Designing a minibinder for a TrmB domain protein

Our target was a protein from a marine sediment metagenome, annotated as containing the N-terminal domain of the transcription regulator TrmB. The site was mostly helical, with hydrophobic side chains set among charged ones.

This was the target sequence: MNNNSEKTMLSEKELKASNALKRLGIPKMENIILLCLFEKEGLTAREIERTADLRQPEVSQSVNALKRKGWIKASSIRKDGKGRPYDRFHLAKSIEEIRADIKGMVQKEIETEKQDMNALYDMLGIET

We began with this helical minibinder of 85 residues: EEEEEEEEELEEIEFIAKRELYRDFESLMDESEEEGLSKDEIREKAKERREETIEFLSFIGFDKEKLREAFDKYFDKVADFILSQ

Computed backbone of the complex, before any changes:
Amino acid sequence: MNNNSEKTMLSEKELKASNALKRLGIPKMENIILLCLFEKEGLTAREIERTADLRQPEVSQSVNALKRKGWIKASSIRKDGKGRPYDRFHLAKSIEEIRADIKGMVQKEIETEKQDMNALYDMLGIET
Amino acid sequence: EEEEEEEEELEEIEFIAKRELYRDFESLMDESEEEGLSKDEIREKAKERREETIEFLSFIGFDKEKLREAFDKYFDKVADFILSQ
Repeated sequence: MNNNSEKTMLSEKELKASNALKRLGIPKMENIILLCLFEKEGLTAREIERTADLRQPEVSQSVNALKRKGWIKASSIRKDGKGRPYDRFHLAKSIEEIRADIKGMVQKEIETEKQDMNALYDMLGIET
Repeated sequence: EEEEEEEEELEEIEFIAKRELYRDFESLMDESEEEGLSKDEIREKAKERREETIEFLSFIGFDKEKLREAFDKYFDKVADFILSQ
């Protein structure tokens, strides 16, 4: 936790927005980590654990998932030939590109559902 | 052509609003079976989820004003339908 409250305290609205990503099948931990990196790149796994209040296995899983989505990347660092290497994480593309990817995921999901869901909404009395 | 894109965006946003409201109320009804929430409590929780959804969709690039209009247009309709079951 740093002494900069803006870095350690995402706005309540930003946190609520990150919770909504779960509806797209993006786990809460992944979107919290992504928001941390939107705020400050170059974080290590341990810095992410502290900032997001997550445990090591959760961070490792989530980082790998974000790498598979193409949203983050790692640079590996080794200290003086001792110990395990560790990574610093960065955005793999611009914030705007990541937002566009997510918007595209929403749009694709909607197109997939439109045919089936319009019939359901008509049944429920909800106008299309 | 600019009007056609705006109409397509509005149609998309209204579909999203209906879908997300339906999902939110359905999830809250399931939660209510376990916690015993009143219909008023369910509506209040749905308003909170609505705000979260609007902020998320605005964050990723959907027009926030159109989002609010769509959610306002459909909120009571979906609530009345789901809660009357």

All structures and effects on binding came from computation, and none from experiment. A script chose the replacements and made each variant from the best design so far, which I'll call the template.

The first variant combined Lys18Tyr, Thr53Tyr, Phe62Gln and Phe81Leu. On the target, Lys18 had touched Ile126 and Glu127, Thr53 had hydrogen-bonded to Arg23, Phe62 had rested against Lys103, Val106 and Gln107, and Phe81 against Leu124. The predicted effect on binding was strongly negative. No reliable complex emerged, so I can't single out a cause.

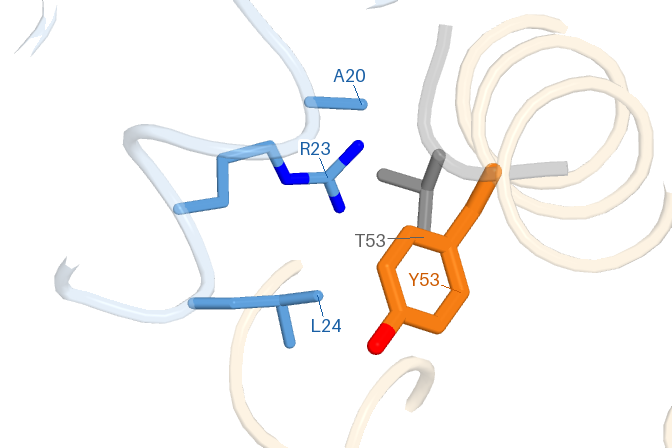
Thr53Tyr, with the old side chain gray, the new one orange, and target Ala20, Arg23 and Leu24 blue. Here and below, any dashes link polar atoms that lie close in one sampled model; the text counts only contacts that most of the models share.

Next came Glu12Leu, Phe15Trp, Tyr22Lys and Phe62Val. Besides Phe62, this changed residues that had met target Gln107 (Glu12), Ile110, Lys114 and Tyr121 (Phe15), and Leu120 and Leu124 (Tyr22). With these made, binding was expected to be far poorer. The binder's placement became uncertain, perhaps because several aromatic contacts were disturbed together.

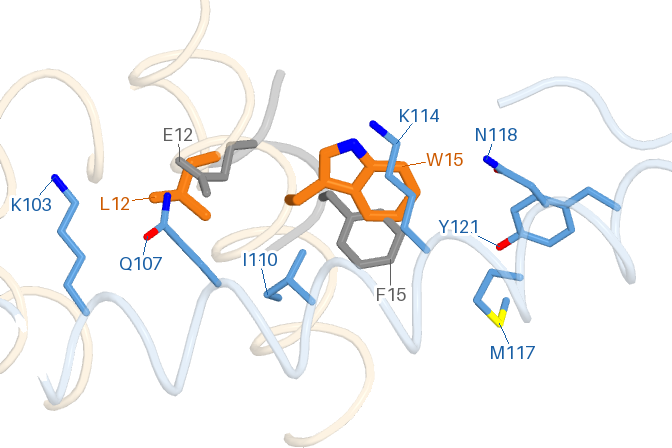
Phe15Trp and Glu12Leu, with target Gln107, Ile110, Lys114 and Tyr121.

Glu20Asp shortened a side chain that had formed a salt bridge with target Arg23, while Tyr22Trp enlarged the ring on target Leu120 and Leu124. Here the pair kept predicted binding about steady, and the template stayed. Neither new residue made a lasting contact, suggesting that the old contacts were dispensable.

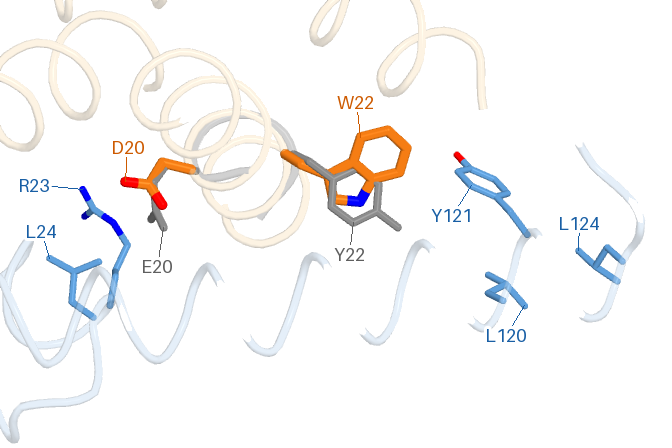
Tyr22Trp and Glu20Asp, with target Arg23, Leu120 and Leu124.

Glu55Ser changed a residue in the binder's second helix that had no consistent target partner. The prediction was a binder on par with the template, and it wasn't kept. Serine found no partner either, which probably explains the result.

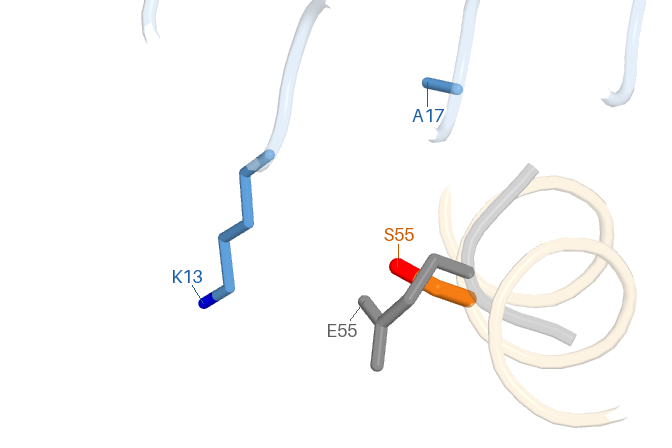
Glu55Ser, with target Lys13 and Ala17.

Then we had Ile16Tyr, Arg19Gly and Thr53Asp. Ile16 had touched target Ile110, Arg19 had paired with target Glu109 and Glu113, and Thr53 with target Arg23. These left the modelled hold looser. Tyr16 reached target Gln107 and Asp53 bridged to target Arg23, but Gly19 only grazed the surface, and binder Gly61 lost its backbone hydrogen bond to target Lys103. Glycine may have both left a gap and weakened the first helix.

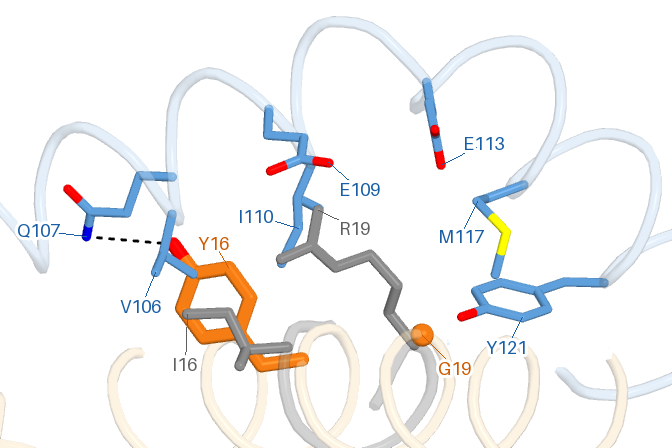
Arg19Gly and Ile16Tyr, with target Gln107, Glu109, Ile110 and Glu113.

Another variant joined Glu12Leu and Phe15Tyr, at the contacts around target Gln107 and Ile110, to Phe56Leu, whose original ring had covered target Ala20, Leu21 and Leu24. The computed effect on binding was negative. Without a trustworthy model of the complex, the contacts offered no explanation.

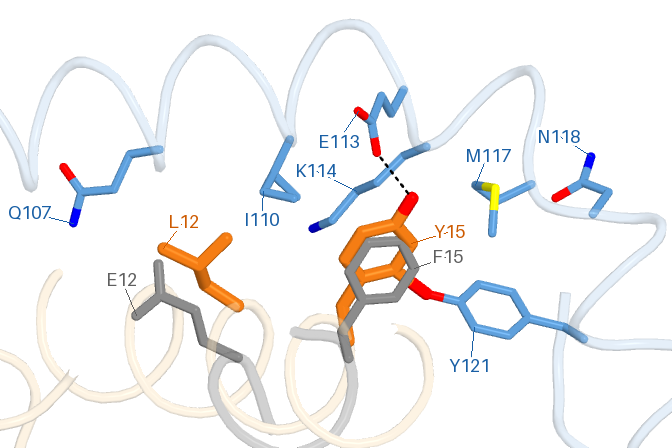
Phe15Tyr and Glu12Leu, with target Gln107, Ile110, Lys114 and Asn118.

Glu12Pro, Lys18Tyr, Glu52Asp and Phe56Tyr followed, changing residues that had met target Gln107, Ile126, Lys16 and the Leu21 patch, respectively. With all four made, binding was predicted to be much poorer, and the binder had no well-defined position. Proline can disrupt a helix, though its part wasn't isolated.

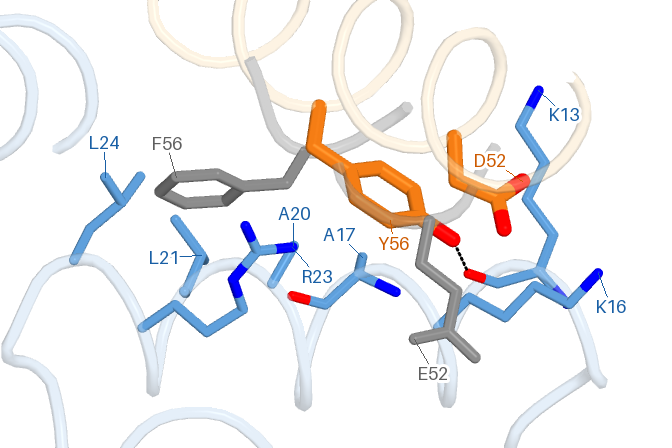
Phe56Tyr and Glu52Asp, with target Lys16, Ala20, Leu21 and Leu24.

Phe56Glu, alone, put an acid where the ring had lain on target Ala20, Leu21 and Leu24. Here computed binding held about steady, so the template remained. Glu56 hydrogen-bonded to target Asn19 and formed a salt bridge with target Arg23, while binder Glu55 paired with target Lys16. Polar contacts apparently made up for the lost hydrophobic ones.

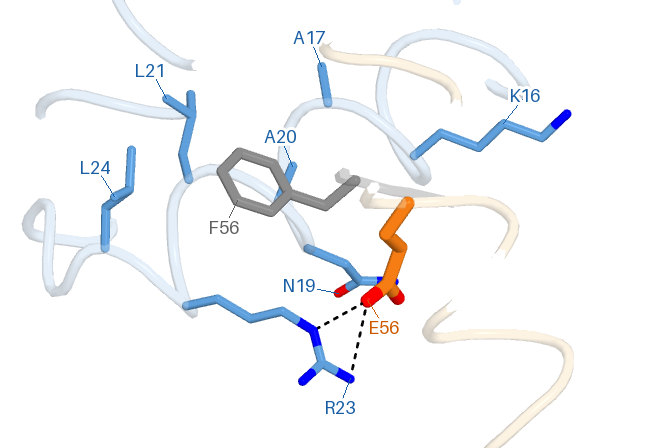
Phe56Glu, with target Asn19, Ala20, Leu21, Arg23 and Leu24.

One turn along, Phe59Trp enlarged a ring that had leaned on target Phe38 and Arg99. The prediction was a better binder than the template. Trp59 kept both partners and added a hydrogen bond involving the backbone, with target Arg99. Since it came alone, this replacement earns the credit, plausibly through that bond and a broader packing surface. It was carried forward.

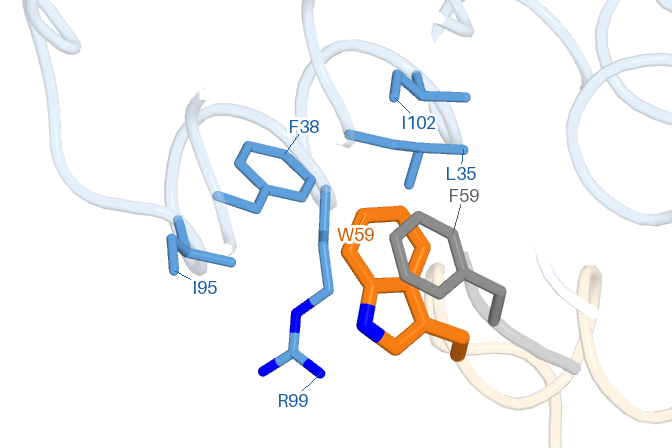
Phe59Trp, with target Phe38, Ile95, Arg99 and Ile102.

On that template came Asp24Tyr, Glu52Asp and Ile60Trp. The two acids had paired with target Arg23 and Lys16, and Ile60 had sat against target Ile102 and Lys103. The replacements left the predicted hold far looser, with no dependable bound arrangement. Crowding at position 60 and lost charge pairing were both possible causes.

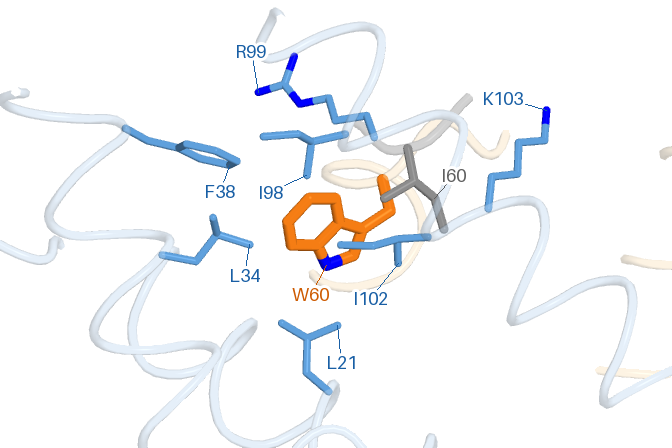
Ile60Trp, with target Leu21, Phe38, Ile102 and Lys103.

Glu20Val and Asp24Lys changed two acids that had each formed a salt bridge with target Arg23. The modelled effect on binding was strongly negative. Neither new side chain stayed in contact, and binder Phe56 lost a contact with target Ile102. Since the bridge from position 20 had seemed dispensable earlier, I suspect the positive lysine placed near an arginine.

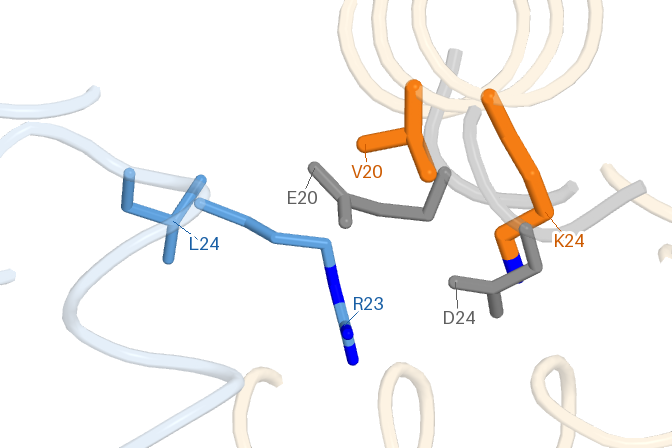
Glu20Val and Asp24Lys, with target Arg23 and Leu24.

Now take Glu12Asp, Phe56Met and Leu57Ala. Glu12 had hydrogen-bonded to target Gln107, Phe56 in this template had touched target Leu21, Leu24 and Ile102, and Leu57 had just brushed target Leu24. With these made, binding was expected to be better, and the variant became the template.

Asp12 kept the hydrogen bond and reached target Ile110 and Lys114, while Met56 lay across target Ala17, Ala20, Leu21 and Leu24. Binder Glu9, Glu11 and Glu52 gained salt bridges, although Arg19 and Asp24 lost theirs to target Glu109 and Arg23. Flexible methionine may have suited this patch, but the credit belongs to the group.

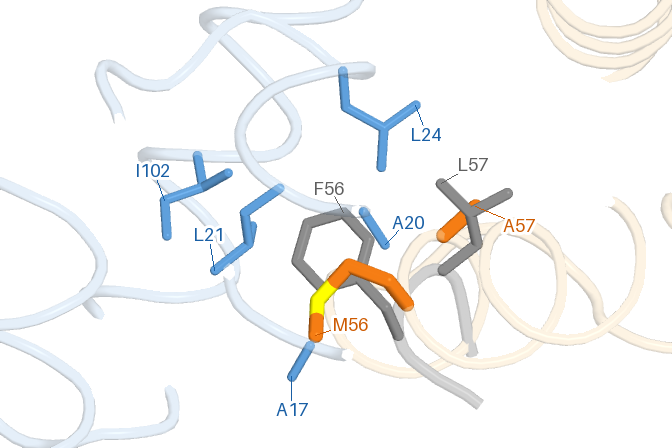
Phe56Met and Leu57Ala, with target Ala17, Ala20, Leu21 and Leu24.

Next were Glu9Asp and Glu20Val. Glu9 had paired with target Lys103, and Glu20 by now scarcely reached target Arg23. Here the replacements raised predicted binding, and both were kept. Asp9 retained the salt bridge and added a hydrogen bond to target Gln107, while Val20 stayed marginal, so the shorter acid was the likelier contributor. Binder Arg19 and Asp24 regained their bridges, though binder Arg49 came close to the similarly charged target Arg23.

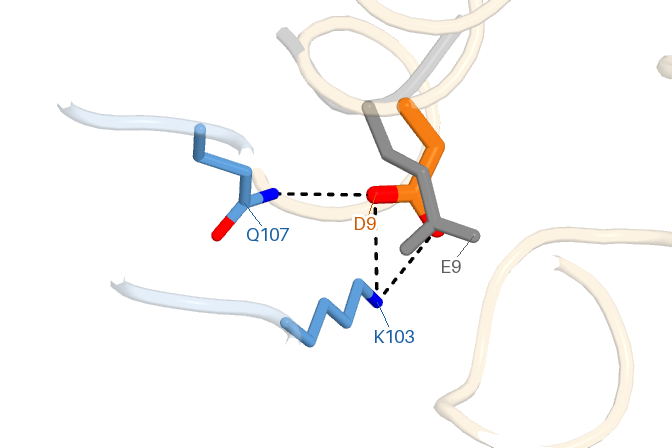
Glu9Asp, with target Lys103 and Gln107.

Asp24Ser and Ile60Val trimmed residues that had paired with target Arg23 and rested on target Ile102. The prediction was a much poorer binder than the template. Val60 kept its partner, but Ser24 hardly met the arginine, and binder Asp9 and Asp12 lost their hydrogen bonds to target Gln107. Losing the charge, perhaps along with some packing, may have shifted the binder.

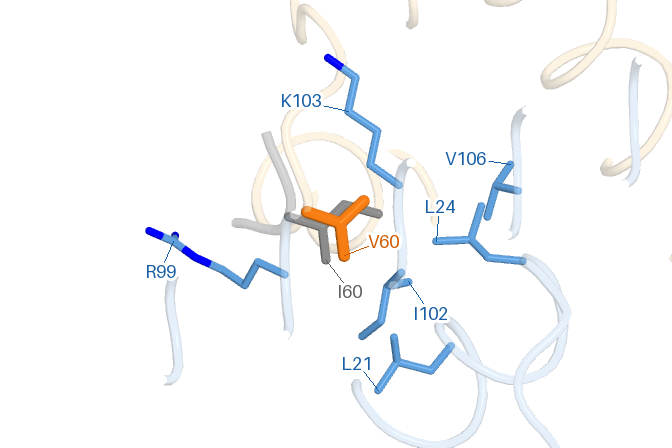
Ile60Val, with target Leu21, Ile102, Lys103 and Val106.

Glu11Trp and Ile60Leu changed a faint contact with target Lys114 and, again, the contact with target Ile102. They left the computed hold looser. Trp11 lay against that lysine and Leu60 still met the isoleucine, but binder Asp9 lost its salt bridge to target Lys103. That loss may have outweighed the added packing.

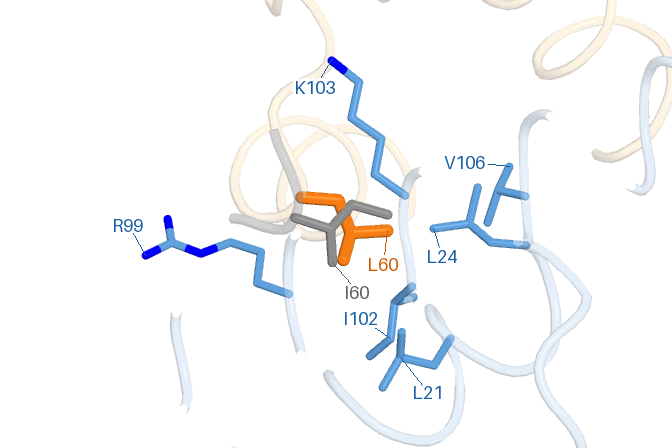
Ile60Leu, with target Leu21, Ile102, Lys103 and Val106.

Glu44Lys and Asp72Glu fell in the binder's second and third helices, at positions without a regular target contact. Their predicted effect on binding was neutral, and they weren't adopted. The new residues also stayed clear of the target, presumably why even a charge reversal mattered little.

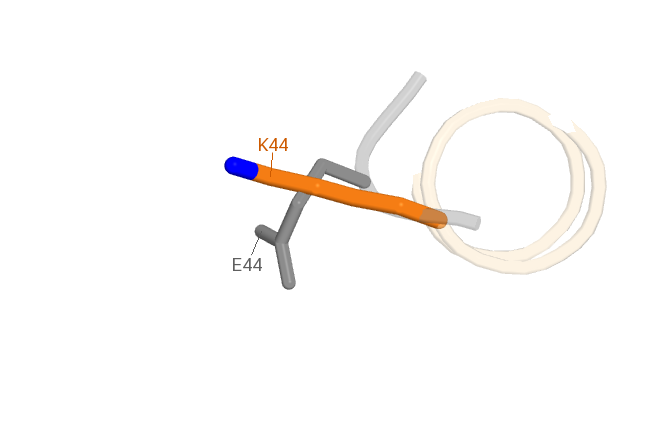
Glu44Lys, with no target residue near enough to draw.

Phe15Asp, Glu52Asp, Ile60Asp and Gly61Asp came together. On the target, Phe15 had touched Ile110, Glu113 and Lys114, Glu52 had met Lys16 and Arg23, Ile60 had met Ile102, and Gly61 had hydrogen-bonded to Lys103. With these made, binding was predicted to be far poorer. No convincing complex formed in the model, possibly because burying charges against hydrophobic surfaces is costly.

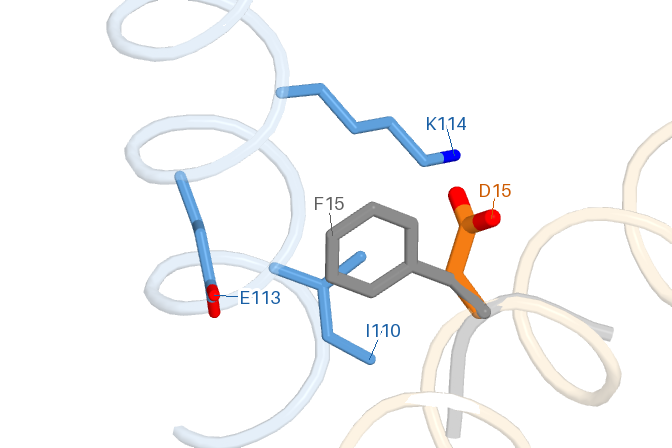
Phe15Asp laid onto the template's pose, with target Ile110, Glu113 and Lys114.

Then came Phe15Tyr, Ile16Leu, Arg19Ile and Arg49Leu. Phe15 and Ile16 had shared target Ile110, Arg19 had bridged to target Glu109 and Glu113, and Arg49 had pressed against target Arg23. Here the replacements raised modelled binding, and all were kept.

Tyr15 added a hydrogen bond to target Asn118, Leu16 turned to target Leu24, and Ile19 covered target Ile110, Glu113 and Met117. Leu49 still lay against target Arg23, now with a backbone hydrogen bond. Added packing and relief of charge repulsion probably outweighed the lost salt bridges. Notice that Phe15Tyr had also appeared in a poorer variant, so we can't judge one replacement from its group.

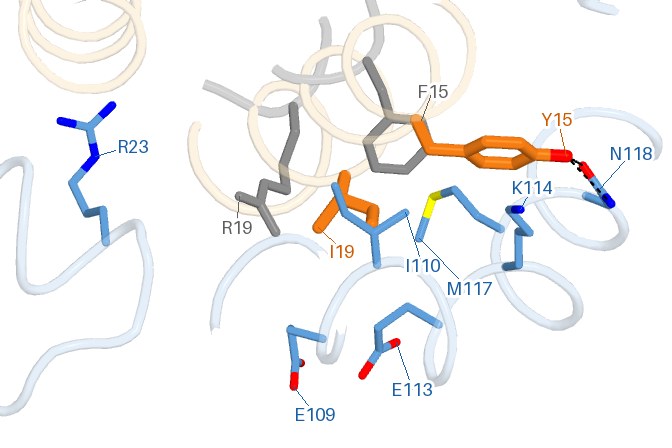
Phe15Tyr and Arg19Ile, with target Ile110, Glu113, Lys114, Met117 and Asn118.

That variant was the best overall, with a confidently modelled interface and far better predicted binding than the start. It carried Glu9Asp, Glu12Asp, Phe15Tyr, Ile16Leu, Arg19Ile, Glu20Val, Arg49Leu, Phe56Met, Leu57Ala and Phe59Trp.

This was its sequence: EEEEEEEEDLEDIEYLAKIVLYRDFESLMDESEEEGLSKDEIREKAKELREETIEMASWIGFDKEKLREAFDKYFDKVADFILSQ

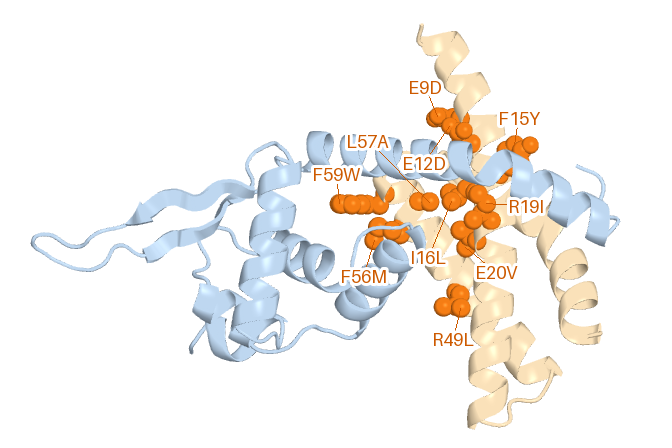
The final complex, with the target pale blue, the binder pale orange, and side chains that differ from the start as orange spheres.

So what did this target want? Along the binder's first helix, the predictions favored short acids at 9 and 12, near target Lys103 and Gln107, an aromatic ring at 15 and a hydrophobic side chain at 19 over target Ile110, and leucine at 16 against target Leu24. Along the second helix and the following loop, they favored methionine at 56, isoleucine at 60, glycine at 61 and phenylalanine at 62. Tryptophan at 59, against target Phe38 and Arg99, was the only gain shown in isolation. Around target Arg23, they favored acids at binder positions 24 and 52 and an uncharged residue at 49.

The predictions argued against positive charge near that arginine, and against glycine or proline within the first helix. Every variant that replaced the binder's Asp24, Glu52, Ile60 or Phe62 also fared worse, though always alongside other replacements, so I would keep those residues until each had been tested alone.